# Reviewing a minibinder against corrinoid adenosyltransferase

A glycine in the middle of a helix marks this site on corrinoid adenosyltransferase from the PVC group. Having no side chain, it leaves room among hydrophobic neighbours, with arginines nearby.

Target sequence: MNDHGITSLTGGESLDKSAPIICAVGSMDELNAALGLLRAILPAGPDAEQVAEWQRQTLRIGAELATGRAQLPAEAVAALDRQLVEREAALPPPDGFVLPGNNETTARAHWARVMCRRAERTVVAVRATHPERVFPATLAWLNRLSSCLFALARAYEPQ

Starting 63-residue binder: SLEEKHKKILKKAKKKMKKMGFSKKDIKKVLKEIKQLQKEIPNDENLEDMAAFLIAVAWIDIN

Backbone model:
């Protein structure tokens, strides 16, 4: 029954290729790809380096889903909190709706943002069936990352 | 050593994929992806669990 076939993802129970945990694994892969798409057009520098680190954290979340072992560093959420504060301090308050797509960078940041929110929903759904695979820090991290991506998108809007 | 740890990860991944029913061609492809990950973050303590994630993603792609 178990750790050598499809059921090895779930710890040995035979599942119909369960949509929640399979969807969550796939969504983390999608989010990582969306972040990669953003990173590919960012100039070399701190924003590109930060997106690469976010990608490494998505790999760690994927590993949590696959193994049931906590993988995010203890400071991961606090690091995003600090980054969000710093980014928002450099921006005026939001003023109205901006249609995504004014430039490639903002378009890709918004794409990554909505993929992050989609991934968050899929991980929440895993909690109903495999709560031992979902850690509170992971949900907090995904929520906060979407805010950081929103701030990044705003930073690159034409003035 | 780092090289010995990386070889153990590949060996365990190959064994797991064989038991999961992956073809030889797909096993070779996934092992190449794990090797690339090992090159990008060679000292990351989570490499073995990340390999499990890559195997899960590959299973989705195949099935």
């Amino acid at each position: 029954m178990n750790d050598h076939g499809i059921t090895s993802l779930t710890g040995g129970e035979s599942l119909d290729k369960s949509a929640p945990i399979i969807c969550a694994v796939g969504s983390m892969d999608e989010l990582n790809a969306a972040l990669g798409l953003l990173r590919a057009i960012l100039p070399a520098g701190p924003d590109a380096e930060q997106v690469a680190e976010w990608q490494r954290q998505t790999l760690r979340i994927g590993a949590e889903l696959a193994t049931g072992r906590a993988q995010l560093p203890a400071e991961a959420v606090a690091a995003l909190d600090r980054q969000l504060v710093e980014r928002e301090a450099a921006l005026p308050p939001p003023d109205g709706f901006v249609l995504p797509g004014n430039n490639e960078t903002t378009a890709r940041a918004h794409w990554a943002r909505v993929m992050c929110r989609r991934a968050e929903r899929t991980v929440v759904a895993v909690r109903a069936t495999h709560p031992e695979r979902v850690f509170p820090a992971t949900l907090a991290w995904l929520n906060r990352l979407s805010s950081c991506l929103f701030a990044l998108a705003r930073a690159y809007e034409p003035q | 050593s780092l090289e010995e740890k990386h070889k153990k990860i590949l060996k365990k991944a190959k064994k797991k994929m064989k038991k999961m029913g992956f073809s030889k061609k797909d096993i070779k492809k996934v092992l190449k992806e794990i090797k690339q990950l090992q090159k990008e973050i060679p000292n990351d303590e989570n490499l073995e669990d990340m390999a499990a994630f890559l195997i899960a993603v590959a299973w989705i792609d195949i099935n």

All structures and binding effects described here come from computation, and none is an experimental finding.

The binder meets the site mainly through helix 3 and the preceding loop, resting its Phe53 on that glycine, target Gly62. Each variant is made from the best design so far. All replacements are in the binder, and target residues are labelled as such.

## p.Lys19Arg, p.Met50Val, p.Ala56Phe and p.Val57Phe

Lys19 in helix 1 grazes target His4. In helix 3, Met50 lies against target Leu59 and Arg60, Ala56 against target Leu9, and Val57 against target Asp29. The variant's predicted interaction loses much strength against the starting design. No reliable binding arrangement emerges. Two new rings may crowd the interface, but their effect is not isolated.

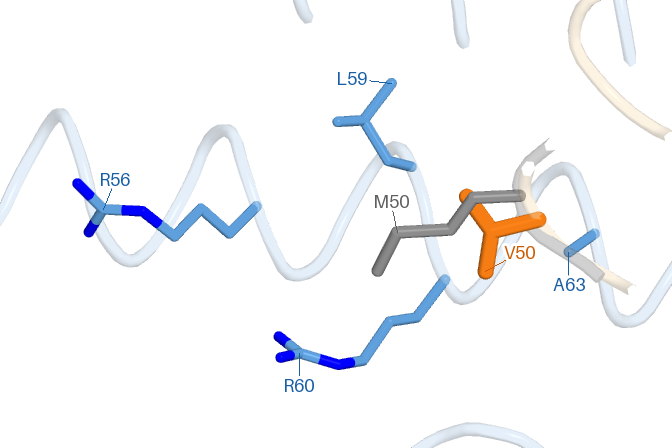
The p.Met50Val replacement, old side chain gray and new orange, with target Arg56, Leu59, Arg60 and Ala63 in blue. These views use one predicted model apiece and draw its polar contacts as dashes; the discussion ignores those that don't recur across predictions.

## p.Lys16Asn, p.Asp49Glu, p.Phe53Tyr and p.Ala56Ile

Lys16 brushes target Ser8, Asp49 forms a salt bridge with target Arg69, and Ala56 meets target Leu9. Phe53 sits among target Val25, Met28, Asp29, Leu59 and Gly62. Should the binder carry these replacements, its affinity is predicted to rise sharply, and all four are carried forward.

The binder shifts. Tyr53 hydrogen-bonds to the backbone of target Asp29, Ile56 reaches target Leu9, Thr10 and Val25, Glu49 keeps the salt bridge, and Asn16 meets target Thr10. The added hydroxyl and fuller hydrophobic packing are plausible contributors.

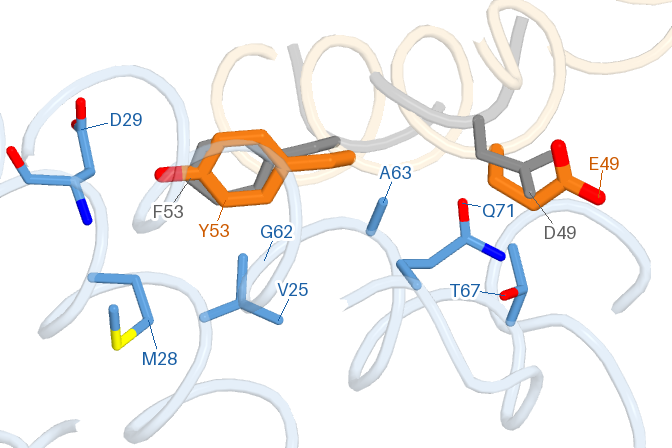
The p.Phe53Tyr and p.Asp49Glu replacements with target Val25, Asp29, Gly62 and Thr67.

## p.Asn16Tyr and p.Ile56Ala

Asn16 touches target Thr10, while Ile56 spans target Leu9, Thr10 and Val25. In terms of predicted binding, this pair makes the binder far inferior to the best design so far. Tyr16 finds target Ile6 and Thr7, but Ala56 retains only target Leu9, and contacts with target Arg56 disappear. Alanine probably underfills the hydrophobic patch.

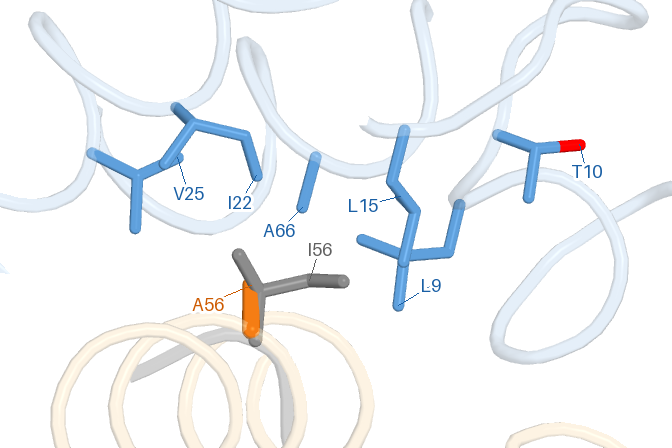
The p.Ile56Ala replacement with target Leu9, Thr10 and Val25.

## p.Glu45Met, p.Glu49Leu, p.Tyr53Leu and p.Ile56Val

Loop residue Glu45 has no lasting partner. Glu49 pairs with target Arg69, Tyr53 bonds to target Asp29, and Ile56 covers target Leu9, Thr10 and Val25. The model suggests that these replacements leave affinity much lower than before. The binder cannot be placed with confidence, perhaps because leucines supply neither the charge nor the hydroxyl.

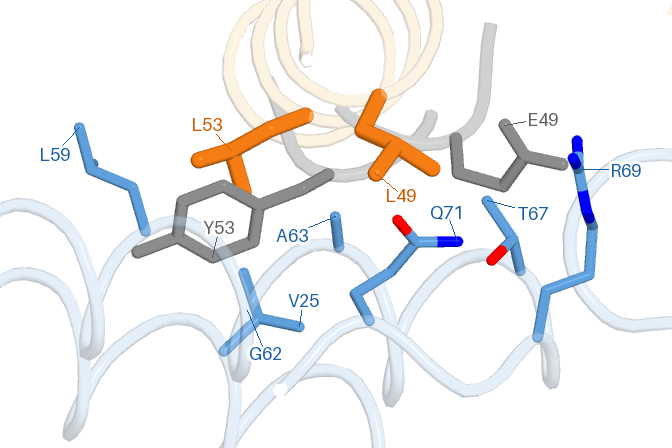
The p.Tyr53Leu and p.Glu49Leu replacements with target Val25, Gly62 and Arg69.

## p.Met50Ile and p.Ile55Val

In helix 3, Met50 rests on target Leu59 and Arg60, and Ile55 on target Thr10. Relative to the best design so far, the pair makes a better predicted binder, and both replacements are kept.

Ile50 holds the same partners, while Val55 has no steady contact. Binder Asp44 regains a salt bridge with target Arg60, and binder Asn46 meets target Ala70. The more compact isoleucine may help the neighbouring loop settle, though either replacement could be responsible.

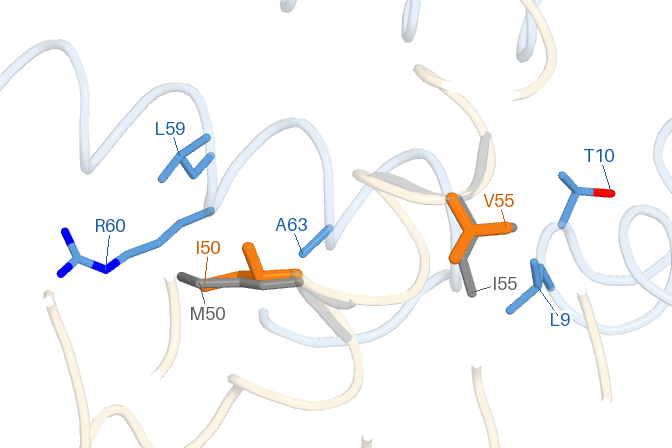
The p.Met50Ile and p.Ile55Val replacements with target Thr10, Leu59 and Arg60.

## p.Met20Val, p.Asp44Glu, p.Ala52Val and p.Trp59Val

Met20 and Ala52 lightly touch target Leu9 and Thr67, respectively. Asp44 pairs with target Arg60, and Trp59 lies on target Leu15 and Lys17. The variant's modelled interaction roughly keeps the strength of the best design so far, which stays in place.

Glu44 preserves the salt bridge, Val52 meets target Thr67, and Val20 and Val59 engage the target's N-terminal stretch. These gains may offset lost hydrogen bonds to target Lys17.

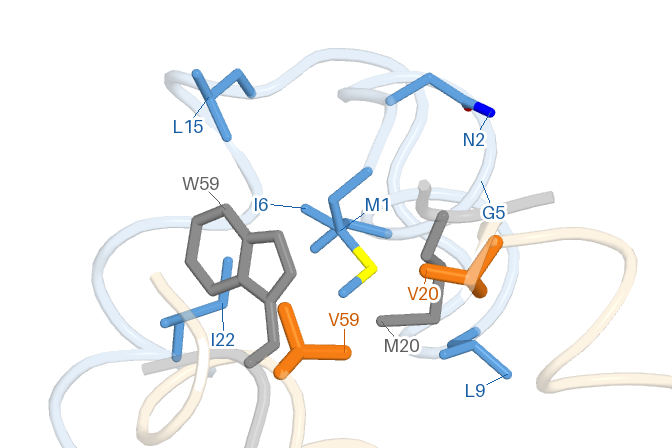
The p.Met20Val and p.Trp59Val replacements with target Met1, Gly5, Ile6 and Leu9.

## p.Glu40Leu and p.Glu49Gln

Glu40 in helix 2 forms a salt bridge with target Arg56, as Glu49 does with target Arg69. Should the binder carry both replacements, its expected affinity will fall steeply. Leu40 makes no lasting contact, and Gln49 touches target Thr67 and Gln71. Removing the charges that pair with the arginines is the likely cost.

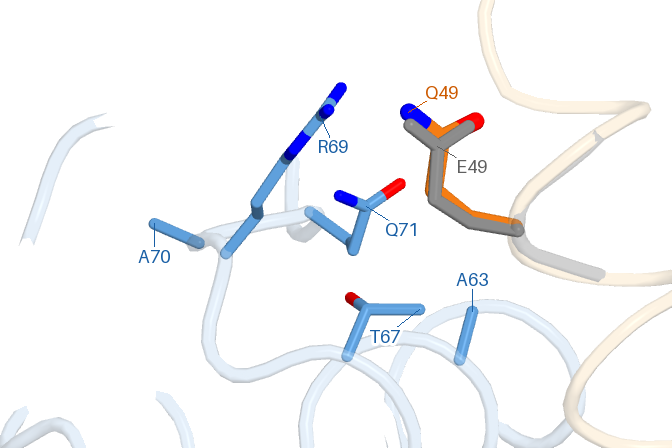
The p.Glu49Gln replacement with target Thr67, Arg69 and Gln71.

## p.Tyr53Phe and p.Trp59Gln

Tyr53 bonds to the backbone of target Asp29, and Trp59 covers target Leu15 and Lys17. For binding the target, this variant is predicted to be markedly inferior to the best design so far.

Phe53 keeps the ring's packing without the hydrogen bond. Gln59 only skims target Ile6, and the binder's C-terminal hydrogen bonds to target Lys17 vanish. Since an earlier variant tolerates losing Trp59, suspicion falls on the hydroxyl, although glutamine may also hurt.

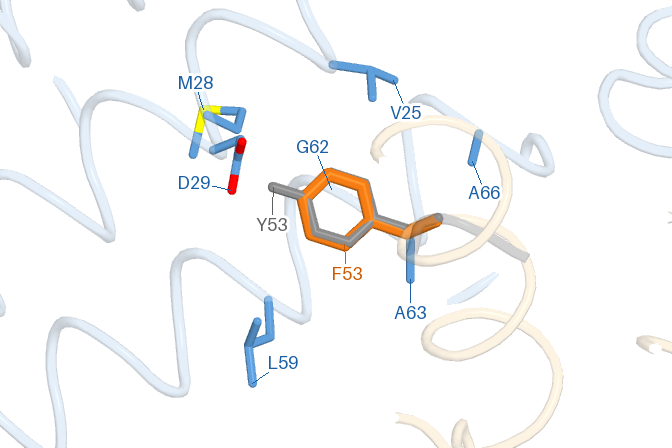
The p.Tyr53Phe replacement with target Val25, Met28, Asp29 and Gly62.

## p.Lys19Asn and p.Tyr53Ile

Lys19 has no regular partner, whereas Tyr53 occupies the space over target Gly62. The model suggests that the pair leaves affinity far lower than before. No dependable complex is found. A short, branched isoleucine probably cannot both fill that space and replace the bond to target Asp29.

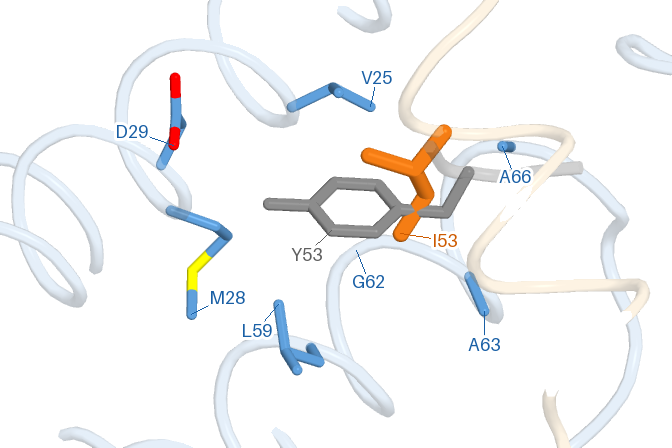
The p.Tyr53Ile replacement with target Asp29, Leu59 and Gly62.

## p.Asn16Lys, p.Glu49Asp, p.Ile50Met and p.Ile56Leu

Asn16 now lacks a steady contact. Glu49 pairs with target Arg69, Ile50 meets target Leu59 and Arg60, and Ile56 touches target Leu9, Thr10, Val25 and Ala66. Relative to the best design so far, this is a much poorer predicted binder.

Met50 and Lys16 both touch the target, and Asp49 keeps the salt bridge. However, Asp49 misses target Ala63 and Ala70, and Leu56 misses target Thr10. Small mismatches in shape may add up.

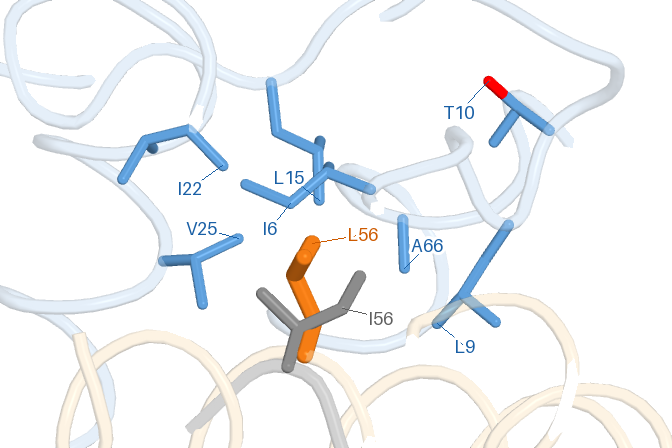
The p.Ile56Leu replacement with target Leu9, Thr10, Val25 and Ala66.

## p.Asn16Tyr, p.Glu49Ser, p.Ile56Val and p.Asn63Met

Asn16 is unengaged, Glu49 pairs with target Arg69, Ile56 fills the patch by target Leu9, and the backbone of Asn63 bonds to target Lys17. The variant's computed interaction loses considerable strength against the best design so far.

Tyr16 reaches target Ile6, but Ser49 offers target Arg69 only a hydrogen bond, Val56 retains only target Val25, and Met63 disengages. The smaller side chains at 49 and 56 probably contribute.

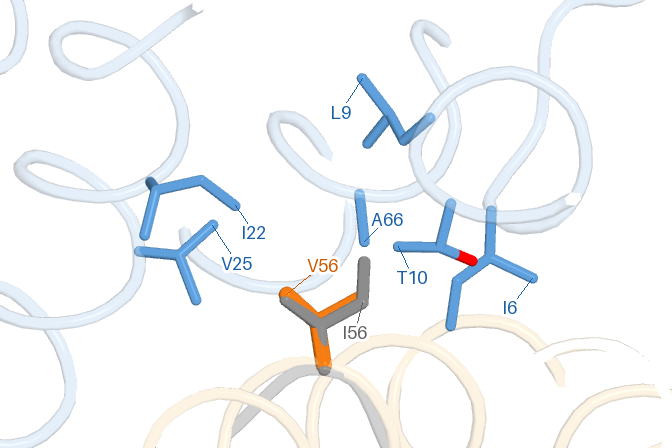
The p.Ile56Val replacement with target Leu9, Val25 and Ala66.

## p.Ile41Met

Ile41, in the loop after helix 2, leans on target Arg56. Should the binder carry p.Ile41Met, its predicted affinity will rise, so the replacement is carried forward. Met41 has the same partner, and the contacts alone do not explain the gain. A longer, flexible nonpolar chain may fit better along the arginine's hydrocarbon stem.

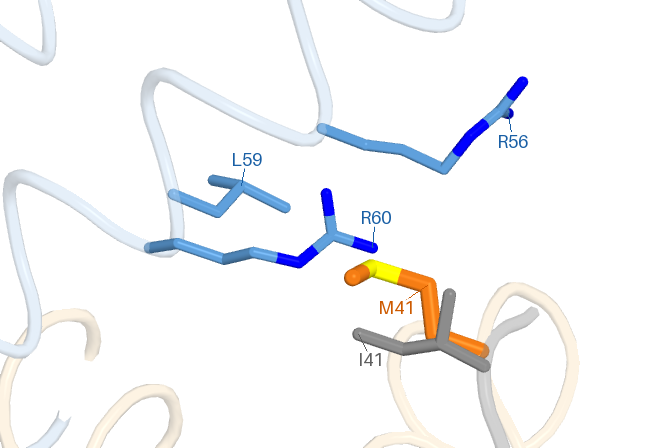
The p.Ile41Met replacement with target Arg56, Leu59 and Arg60.

## p.Lys19Asn and p.Met41Val

Lys19 grazes target Gly5, and Met41 lies along target Arg56. In terms of modelled binding, the pair makes the binder far inferior to the best design so far. Neither new residue holds a contact, the binder shifts, and Glu40 loses its salt bridge to target Arg56. Valine may be too short to support this edge of the interface.

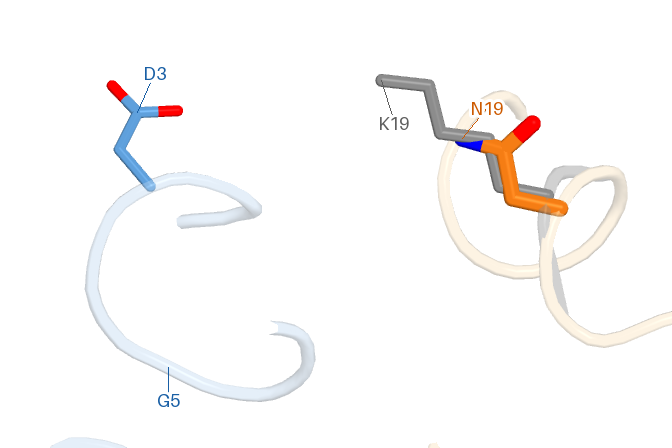
The p.Lys19Asn replacement with target Asp3 and Gly5.

## p.Glu40Asp and p.Tyr53His

Glu40 pairs with target Arg56, while Tyr53 stretches across target Gly62 to target Asp29. The model suggests that these replacements leave affinity greatly reduced. The binder's placement becomes uncertain. Both side chains are shorter, so keeping an acid and a ring may be insufficient without the original reach.

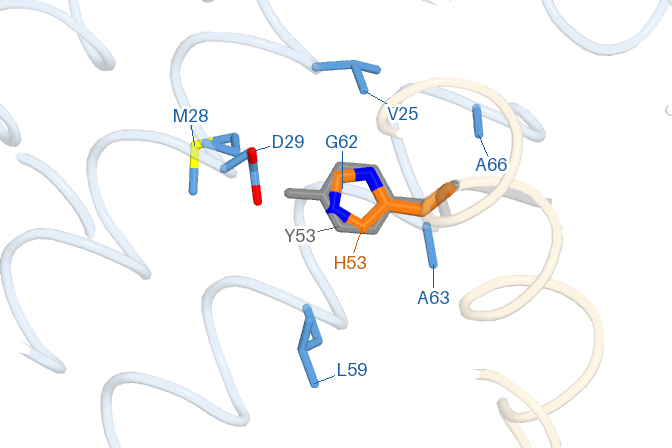
The p.Tyr53His replacement with target Met28, Asp29 and Gly62.

## p.Met41Gln, p.Ile50Gln, p.Ala52Arg and p.Tyr53Leu

Met41 touches target Arg56, and Ile50 touches target Leu59, Arg60 and Ala63. Ala52 skims target Leu9, Ala66 and Thr67, while Tyr53 covers target Gly62. Relative to the best design so far, the variant is computed to be a far poorer binder.

It docks differently, with Gln50 at target Ala66 and Thr67, Leu53 at target Ala63, and Gln41 and Arg52 largely unengaged. Added polarity and the missing ring probably undo the original hydrophobic fit.

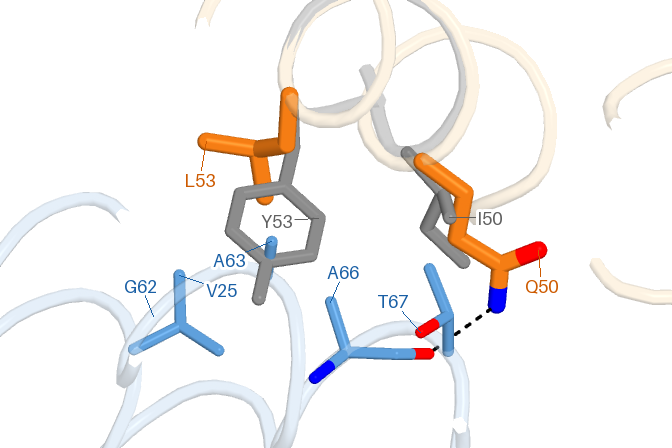
The p.Tyr53Leu and p.Ile50Gln replacements, with the old binder overlaid on the new arrangement, beside target Ala63, Ala66 and Thr67.

## p.Asp44Asn, p.Glu49Ser, p.Ala52Val and p.Tyr53Leu

Asp44 and Glu49 pair with target Arg60 and Arg69, respectively. Ala52 makes only glancing contact, and Tyr53 bonds to target Asp29. The predicted interaction loses a great deal of strength against the best design so far. No convincing complex results, plausibly because both acids and the tyrosine go together.

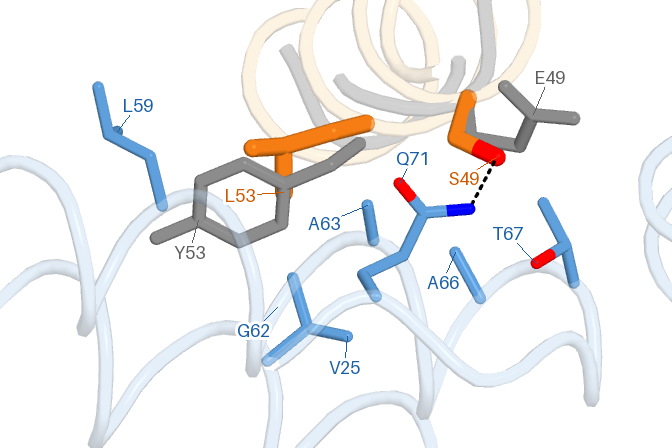
The p.Tyr53Leu and p.Glu49Ser replacements with target Val25, Gly62 and Thr67.

## p.Asp44Arg

Loop residue Asp44 forms a salt bridge with target Arg60. Should the binder carry p.Asp44Arg, its affinity is expected to fall sharply. Arg44 finds no stable partner, Ile50 leaves target Arg60, and contacts with target Ala70 disappear. Exchanging attraction for repulsion probably unsettles the loop and the start of helix 3.

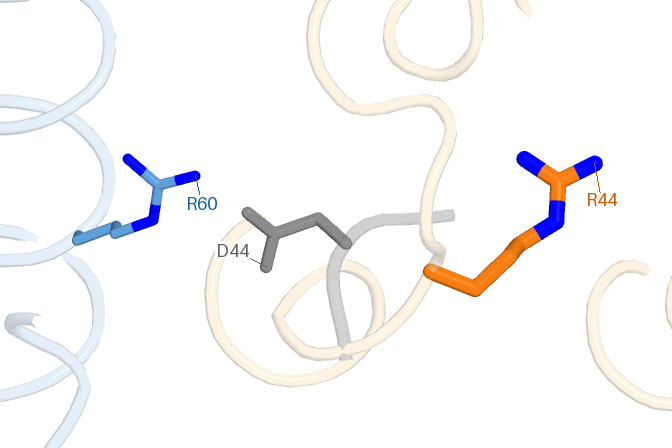
The p.Asp44Arg replacement with target Arg60.

## p.Glu33Asn

Glu33 in helix 2 makes no sustained contact with the target. In terms of predicted binding, p.Glu33Asn leaves the binder about on par with the best design so far, and it is not adopted. Asn33 is equally unengaged, which fits a position outside the interface.

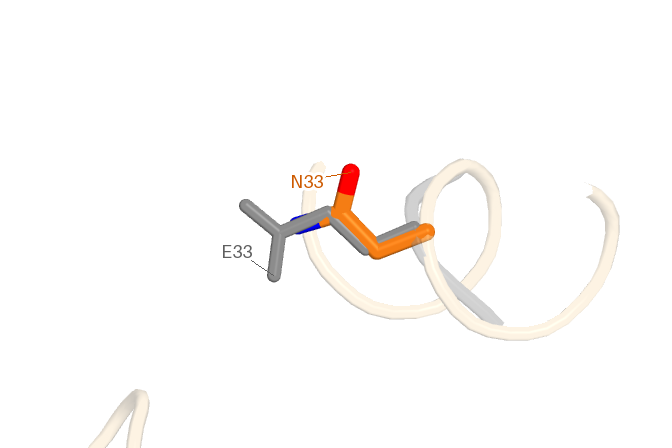
The p.Glu33Asn replacement, with no target residue near enough to draw.

## p.Ile50Tyr

Ile50 sits against target Leu59, Arg60 and Ala63. The model suggests that p.Ile50Tyr leaves affinity much lower than before. Tyr50 touches the same residues, but binder Glu40 and Met41 both lose target Arg56. The bulky ring may displace these neighbouring interactions while preserving its own.

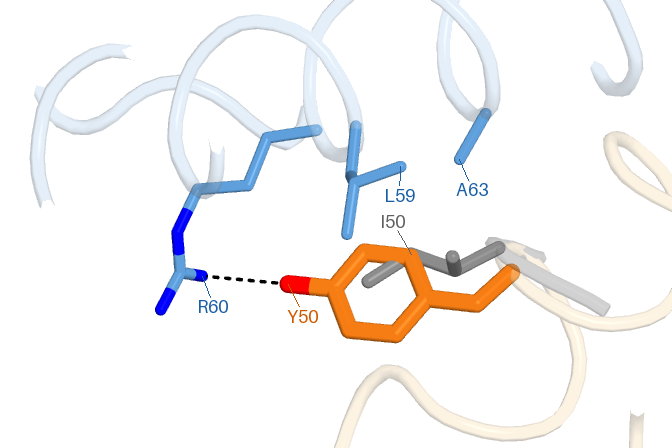
The p.Ile50Tyr replacement with target Leu59, Arg60 and Ala63.

## The resulting design

The best design overall combines p.Lys16Asn, p.Ile41Met, p.Asp49Glu, p.Met50Ile, p.Phe53Tyr, p.Ile55Val and p.Ala56Ile. It is predicted to bind far better than the start, through a confidently modelled interface.

Final sequence: SLEEKHKKILKKAKKNMKKMGFSKKDIKKVLKEIKQLQKEMPNDENLEEIAAYLVIVAWIDIN

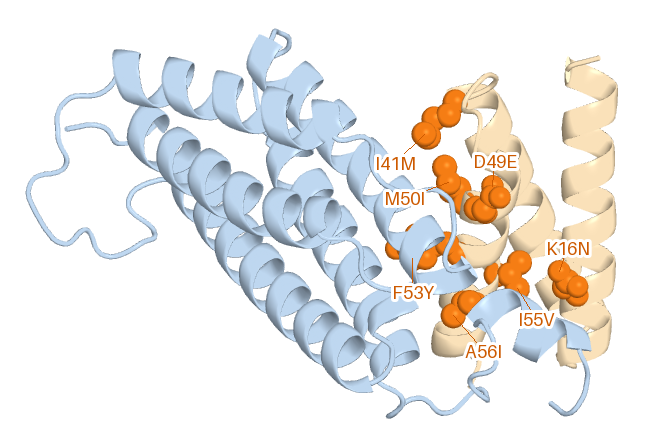
The whole final complex, with the target pale blue, the binder pale orange and side chains that differ from the start as orange spheres.

## What this target wants from a binder

The predictions favor a closely fitted helix 3. At binder position 53 they prefer tyrosine, with its ring among target Val25, Met28, Leu59 and Gly62 and its hydroxyl at the backbone of target Asp29. Isoleucine suits position 56, against target Leu9, Val25 and Ala66, and position 50, against target Leu59, Arg60 and Ala63. The preferences at 53 and 56 are inferred from combined replacements.

Around this core, they favor acids facing the arginines: Glu40 for target Arg56, aspartate or perhaps glutamate at 44 for target Arg60, and Glu49 for target Arg69. Methionine at 41 is the only gain isolated by a single replacement. Position 33 tolerates asparagine, and contacts with target Lys17 appear exchangeable for others nearby.

The clearest things to avoid are arginine at 44 and tyrosine at 50, each of which greatly weakens predicted binding alone. The predictions also disfavor variants that neutralize or shorten Glu40 or Glu49, shrink Ile56, or give up Tyr53.